# Side-chain replacements at the interface of a nanobody and a TusA family sulfurtransferase

The target was a TusA family sulfurtransferase from the Terrabacteria group, or possibly one domain of it, and the binder was a nanobody (VHH).

Target sequence: MTGMTGSPPRILDLRGVGCPLNYVKCRVALDRAAPGERIEMWLDHGEPEENVPRSCEEDGIPVLLVEDSAQGYVRVVVERSEGS

Starting nanobody sequence: EVQLVESGGGLVQPGGSLRLSCAASGSISTIIQMAWYRQAPGKGRELVAGISSGGDTLYADSVKGRFTISRDNAKNTLYLQMNSLRPEDTAVYYCAFYVRPRGSPGSKRYWGQGTLVTVSS

Predicted structure:
């Protein structure tokens, strides 16, 4: 799997969305994405930042990036798995 | 608690290569994501490359084709192979792990102290 070559990730803006709804929205977006497609989530600091990446890891969703933005939200890049 | 230690930096001529290592220690339950960042003098810290727990990677455009992020089979050591180095690659390189420490309620990002890479004639 290559890095940022190709199309940039789709943005899923989850600022202001609390747990667990933010994770539900993440899963819906991934279910609708093509295999191998990447999604960049924008999360609030605190519970979303701590819980959403952990939930992704627990569910086998690749977490490629967790990074603070200059604008005060957390960027998390995940990938739709190609399947088992 | 989790500690990260980078090594492998140094002075190298343009076109040269270096391999950076980052060893993690401490009580880790889960490693979620790992990355290399760099900070050049007078500039902000920028992402160089990231890797998921399963080995999926991403790279900054400025390093694609020249740098390779990887981890060893032990999964507690992160590497960055840097080839075809340019003066613009001069920076302090930091590793960062996003992990859940054993006994903690949630995940956090941990940073190393950095290793200096100087690319100069």
């Amino acid at each position: 799997m290559t890095g940022m070559t190709g199309s940039p990730p789709r943005i899923l803006d989850l600022r202001g969305v609390g747990c667990p709804l933010n994770y539900v929205k993440c899963r819906v977006a991934l279910d609708r994405a093509a295999p191998g497609e990447r999604i960049e989530m924008w999360l609030d600091h605190g519970e979303p930042e701590e819980n959403v990446p952990r939930s992704c890891e627990e569910d086998g969703i690749p977490v490629l990036l967790v990074e603070d933005s200059a604008q005060g939200y957390v960027r998390v890049v995940v990938e739709r798995s190609e399947g088992s | 608690e989790v500690q990260l230690v980078e090594s492998g930096g140094g002075l190298v001529q343009p076109g040269g290569s270096l391999r950076l290592s980052c060893a993690a220690s401490g009580s880790i339950s889960t490693i979620i994501q790992m990355a290399w960042y760099r900070q050049a003098p007078g500039k902000g810290r920028e992402l160089v490359a990231g890797i998921s727990s399963g080995g999926d990677t991403l790279y900054a455009d400025s390093v694609k084709g020249r740098f390779t992020i990887s981890r060893d089979n032990a999964k507690n050591t992160l590497y960055l192979q840097m080839n075809s180095l340019r003066p613009e690659d001069t920076a302090v390189y930091y590793c960062a792990f996003y992990v859940r420490p054993r006994g903690s309620p949630g995940s956090k990002r941990y940073w190393g102290q950095g290793t200096l890479v100087t690319v100069s004639s």

Residues were numbered sequentially along each chain, without an antibody numbering scheme. All structures and effects on binding were computed predictions, and none was confirmed by experiment.

The site comprised a target helix bearing E49, P53, R54 and E57, and a loop and strand running from P62 to D68, with M4, R38 and E79 nearby. In the starting model, the nanobody's CDR1 loop placed I32 between the helix and V63, and Q33 along the strand. CDR2 lay against the target's P62 and L64, while CDR3 brought Y98 and R109 to its V66. From the framework, Y37 hydrogen-bonded to the target's E67 and L47 rested on its L65.

## CDR2 and the CDR3 loop

With D56N, the first step, predicted binding improved. The binder's D56, in CDR2, had rested on the target's P62 with its negative charge close to that of E79. Asparagine, similar in size but neutral, kept the P62 contact and hydrogen-bonded to E79. The gain probably came from turning a repulsion into an attraction, and this variant became the best design so far.

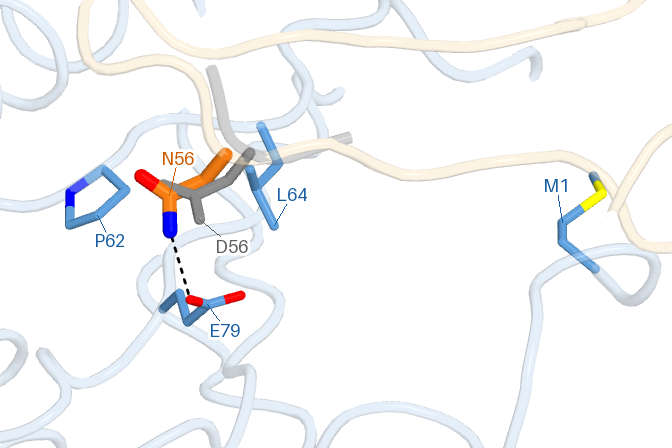
D56N is shown with the old side chain in gray, the new one in orange, and target residues M1, P62, L64 and E79 in blue. Here and below, any dashes link polar atoms that lie close in one sampled model; the text follows the consensus of the predictions, so the two can differ.

G50H/Y59F amounted to a large predicted setback and was discarded. In CDR2, G50 had only grazed the target's L64, and Y59 its M4. The variant could not be placed reliably on the target. Histidine may have been too bulky for the space beside L64, but its effect could not be separated from that of Y59F.

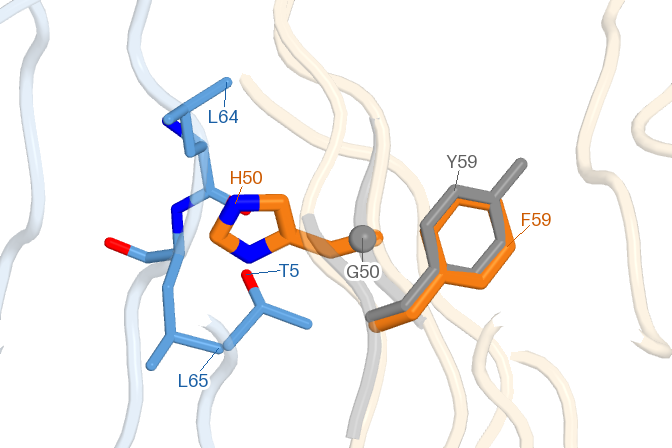
G50H/Y59F is laid onto the earlier design's pose, beside target residues T5, L64 and L65.

For V99A/S104E, modelled binding improved relative to the best design so far. Neither CDR3 position made a lasting contact with the target before or after, although the backbone of the binder's S107 gained a hydrogen bond to the target's E50. A shift in the loop was a plausible explanation, with neither replacement singled out. Both were carried forward alongside D56N.

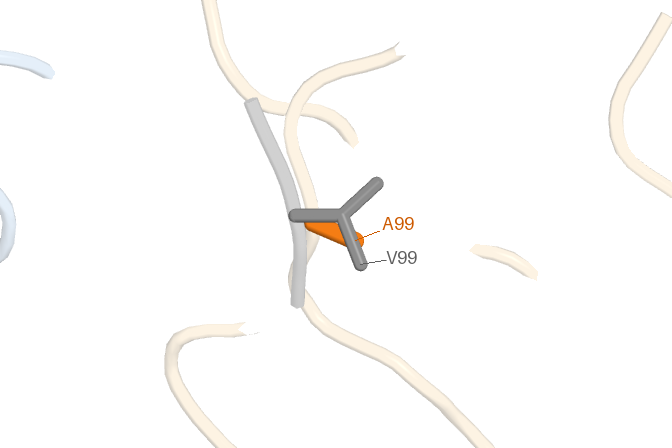
V99A is shown with no target residue close enough to be drawn.

## The loops along the target's helix and strand

Q33H/S53N/L58F/Y59V seemed to hurt binding in the model, and the nanobody adopted a different pose. The binder's Q33 had hydrogen-bonded to the target backbone at L64 and V66, whereas histidine bonded to E57 and lay against V63 and V66. Position 53 lost its own bond to E57, F58 met P62 instead of M4 and L64, and V59 had no stable partner. This rearrangement apparently cost more than it returned, and the set was dropped.

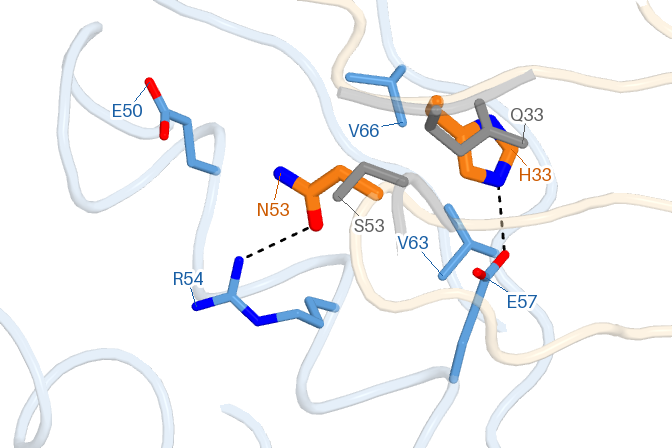
Q33H/S53N is shown with the old binder laid onto the new pose, near target residues E50, R54, E57, V63 and V66.

Q33P/Y98R/S107A/R109T was unfavorable for predicted binding and was not kept. Proline lay along the target from V63 to V66 but could not make glutamine's hydrogen bonds. R98 formed a salt bridge with the target's E49 while giving up P53, and A107 retained the backbone bond to E50. Shortening R109 to threonine removed its bond to the V66 backbone. The new salt bridge may have been too little to offset the combined losses.

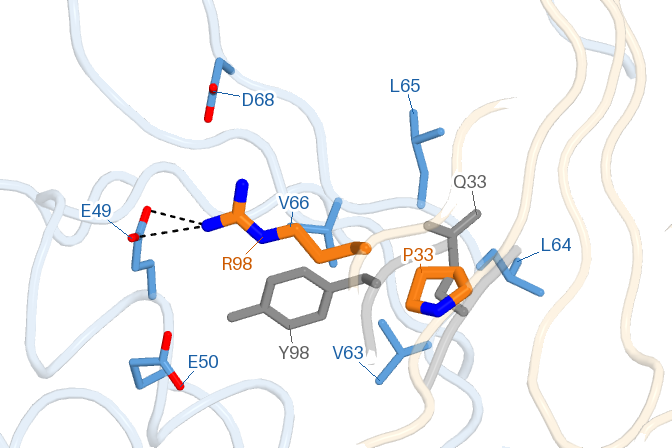
Q33P/Y98R is shown with target residues E49, E50, V63 to V66 and D68.

With G54A, computed binding held steady. This CDR2 position had no consistent target contact as either glycine or alanine, so the added methyl group presumably had nothing to engage. Glycine was retained.

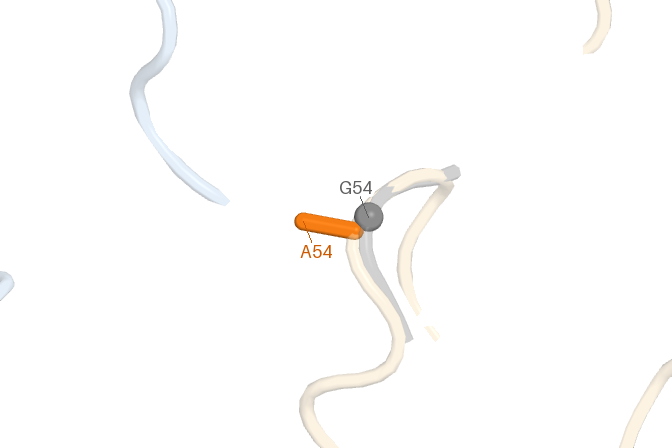
G54A appears with no target residue near enough to draw.

The predicted result of I32S/G50A was a large setback. The binder's I32 had fitted against the target's P53, E57 and V63, whereas serine offered only a hydrogen bond to E57. The binder's Q33 and S52 also lost contact with V63, and Q33 lost its bond to the L64 backbone. Because A50 merely brushed L64, as glycine had, loss of the hydrophobic isoleucine was the likelier cause, though it was not tested alone. Neither replacement was kept.

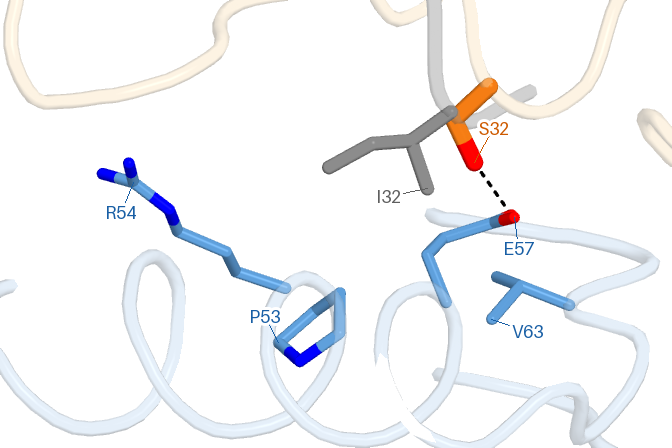
I32S is shown among target residues P53, R54, E57 and V63.

For Q33R/Y98R/S107A/R109N, expected binding deteriorated sharply relative to the best design so far, which remained in place. The original Q33, Y98 and R109 had all hydrogen-bonded to the target's backbone, and S107 to E50. No dependable pose emerged for the variant. Arginine might have seemed suited to this acidic surface, but at position 33 it would have faced the hydrophobic V63 to L65 stretch, one possible source of the loss.

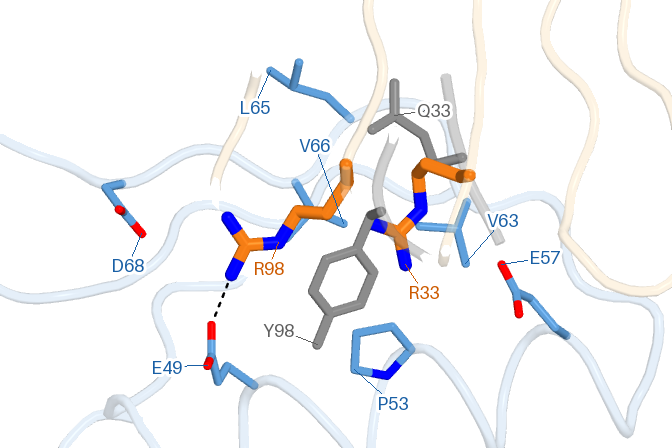
Q33R/Y98R is shown with target residues E49, P53, E57, V63, L65, V66 and D68.

T30N/Q33I/S53N/L58I appeared to hurt predicted binding greatly and was rejected. The binder's T30 had been marginal, but Q33 had bonded to the target strand, S53 had bonded to E57, and L58 had covered M4 and L64. Isoleucine branches closer to the backbone than glutamine or leucine and may have fitted poorly at either position. The variant's placement was too uncertain to test that idea.

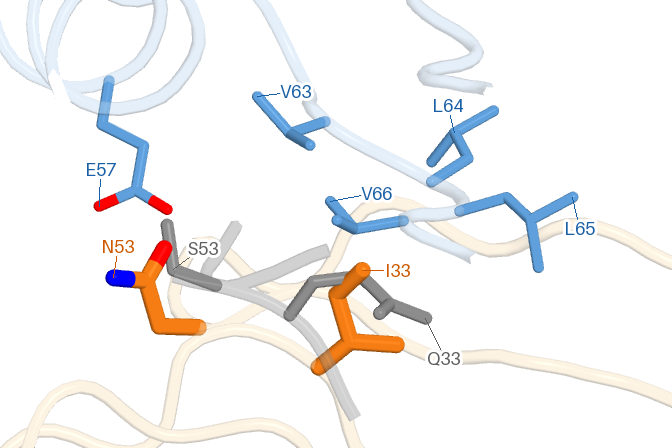
Q33I/S53N is shown beside target residues E57 and V63 to V66.

S52V/S53D/T57Q/G106N was strongly unfavorable for modelled binding and was also dropped. The binder's S52 had lain against the target's P62 and V63, S53 had bonded to E57, the T57 backbone had bonded to R38, and G106 had skimmed E50. The new contacts could not be established. Aspartate at position 53 would have put a negative charge beside E57, a plausible contributor among the four replacements.

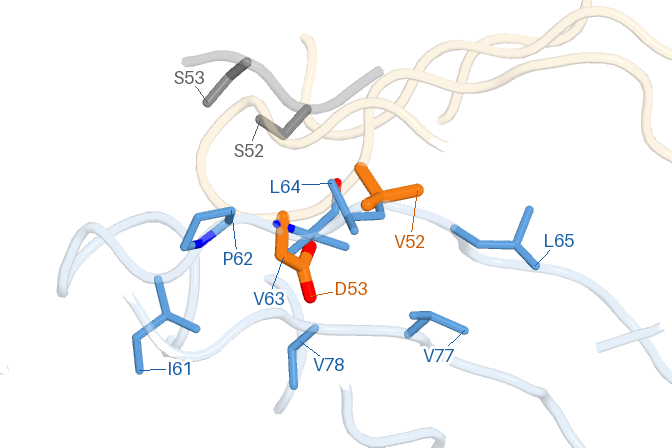
S52V/S53D is laid onto the earlier design's pose, with target residues I61 to L65, V77 and V78.

## CDR3 at the helix, with CDR1 and CDR2 alongside

With P105L, predicted binding stayed about level. Proline in CDR3 had lightly touched the target's E50, and leucine touched E50 and R54 just as lightly. These charged residues probably offered little surface against which to bury a hydrophobic side chain, and proline stayed.

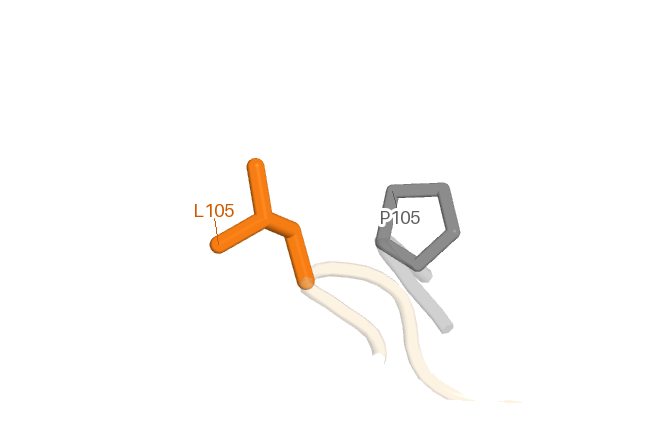
P105L is shown without target residues, none being close enough to draw.

I32S/G50S/L58Y/Y59Q came out as a large computed setback and was discarded. It replaced two aliphatic binder residues, I32 against the target's P53, E57 and V63, and L58 against M4 and L64, together with the marginal G50 and Y59. No trustworthy pose was obtained. The result agreed with the earlier I32S step, although both had also altered G50.

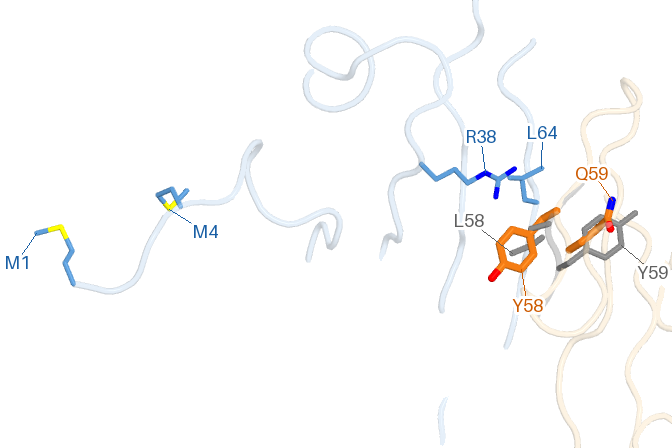
L58Y/Y59Q is shown near target residues M1, M4, R38 and L64.

For T30S/P105T/S107T/K108E, predicted binding persisted essentially unchanged from the best design so far. T107 kept the backbone bond to the target's E50 and added another through its side chain, while the other three positions made faint contact or none. An extra hydrogen bond may have been worth little where water could compete for the same groups. The set was not adopted.

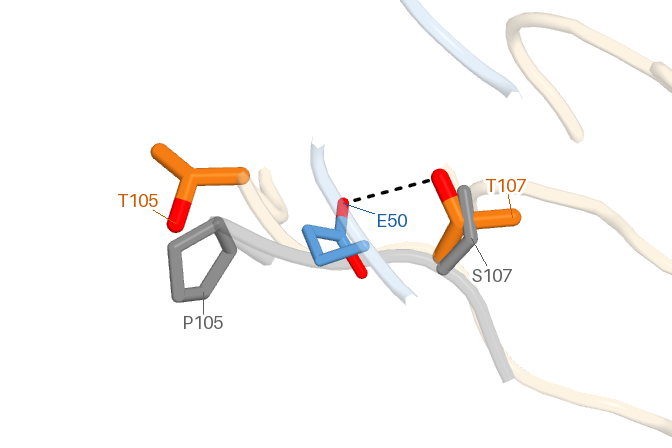
P105T/S107T is shown with target residue E50.

Y98N seemed not to matter for modelled binding. The smaller asparagine still met the target's V66 but lost tyrosine's contact with P53 and its bond to the E49 backbone. The binder's Q33 and S107 also lost their bonds to V66 and E50, respectively. In exchange, its T30 settled against the target's E57, while R100 and the P105 backbone engaged R54. These shifts apparently cancelled, and the replacement was not taken up at this step.

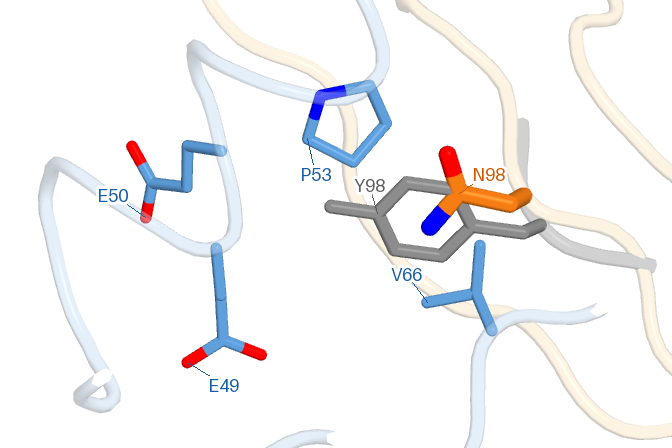
Y98N is shown with target residues E49, E50, P53 and V66.

Q33P/Y98N/R100T/S107A was favorable for predicted binding and gave the new best design so far. P33 lay against the target's V63, L65 and V66 without glutamine's hydrogen bonds, and N98 met V66. A107 only brushed E50, and position 100 remained without a stable partner. The binder's R109 exchanged its bond to the V66 backbone for a salt bridge with E49, while S52 lost contact with V63.

Q33P and S107A had also appeared in an unfavorable step, accompanied there by Y98R and R109T. Their value therefore seemed to depend on the rest of CDR3. A small residue at position 98 may have helped the retained R109 reach E49, but Y98N alone had been neutral, so the gain could be assigned only to the combination.

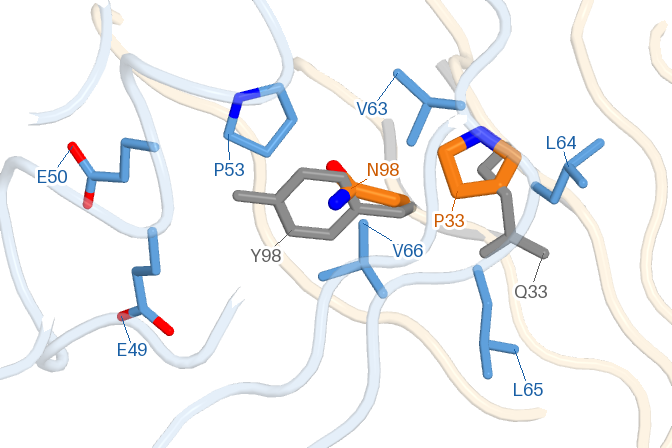
Q33P/Y98N is shown among target residues E49, E50, P53 and V63 to V66.

With P101L/K108R, expected binding held steady. Neither CDR3 position engaged the target consistently before or after. Elsewhere the binder's T30 gained contact with the target's E57, and P33 and N56 with L64, but these contacts brought no evident benefit. The pair was not carried forward.

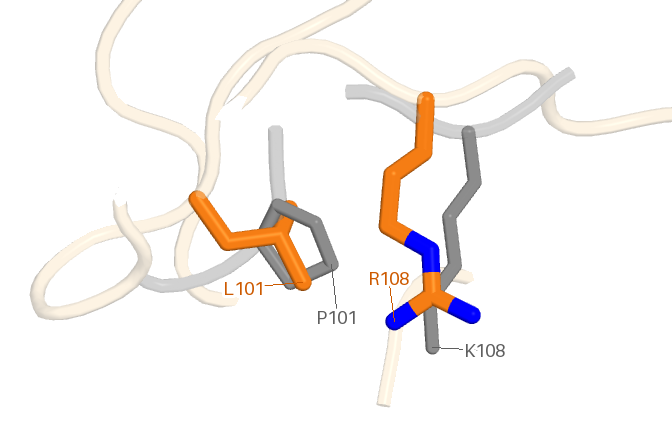
P101L/K108R appears with no target residue close enough to be drawn.

## The interface as a whole

The best design overall carried Q33P/D56N/Y98N/V99A/R100T/S104E/S107A. It was predicted to bind far better than the starting nanobody, and its interface was modelled with confidence.

Final nanobody sequence: EVQLVESGGGLVQPGGSLRLSCAASGSISTIIPMAWYRQAPGKGRELVAGISSGGNTLYADSVKGRFTISRDNAKNTLYLQMNSLRPEDTAVYYCAFNATPRGEPGAKRYWGQGTLVTVSS

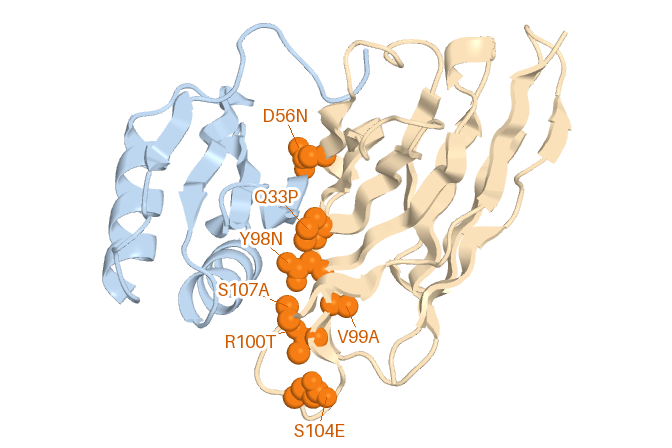
The whole final complex is shown with the target in pale blue, the binder in pale orange, and side chains that differ from the start as orange spheres.

The predictions favored a binder with a hydrophobic center. I32 sat against the target's P53 and V63, P33 and L47 lay along the strand, and L58 covered M4 and L64. Position 33 accommodated either glutamine, which bonded to the target's backbone, or proline in a suitable CDR3 setting, here including the small N98 against V66.

Around this center, the predictions favored neutral hydrogen-bond donors facing the target's glutamates: S53 for E57, Y37 for E67 and N56 for E79, the last being the only gain traced to a single replacement. The long, positive R109 paired with E49 and D68, and the backbones of T57 and P105 bonded to R38 and R54.

The models argued against an acidic side chain at position 56. Less directly, because the replacements came in groups, they also disfavored serine at 32, anything larger than glycine at 50, histidine, arginine or isoleucine at 33, and the loss of S53, L58 or R109. The replacements tried at the peripheral positions 54, 101, 105 and 108 made little predicted difference.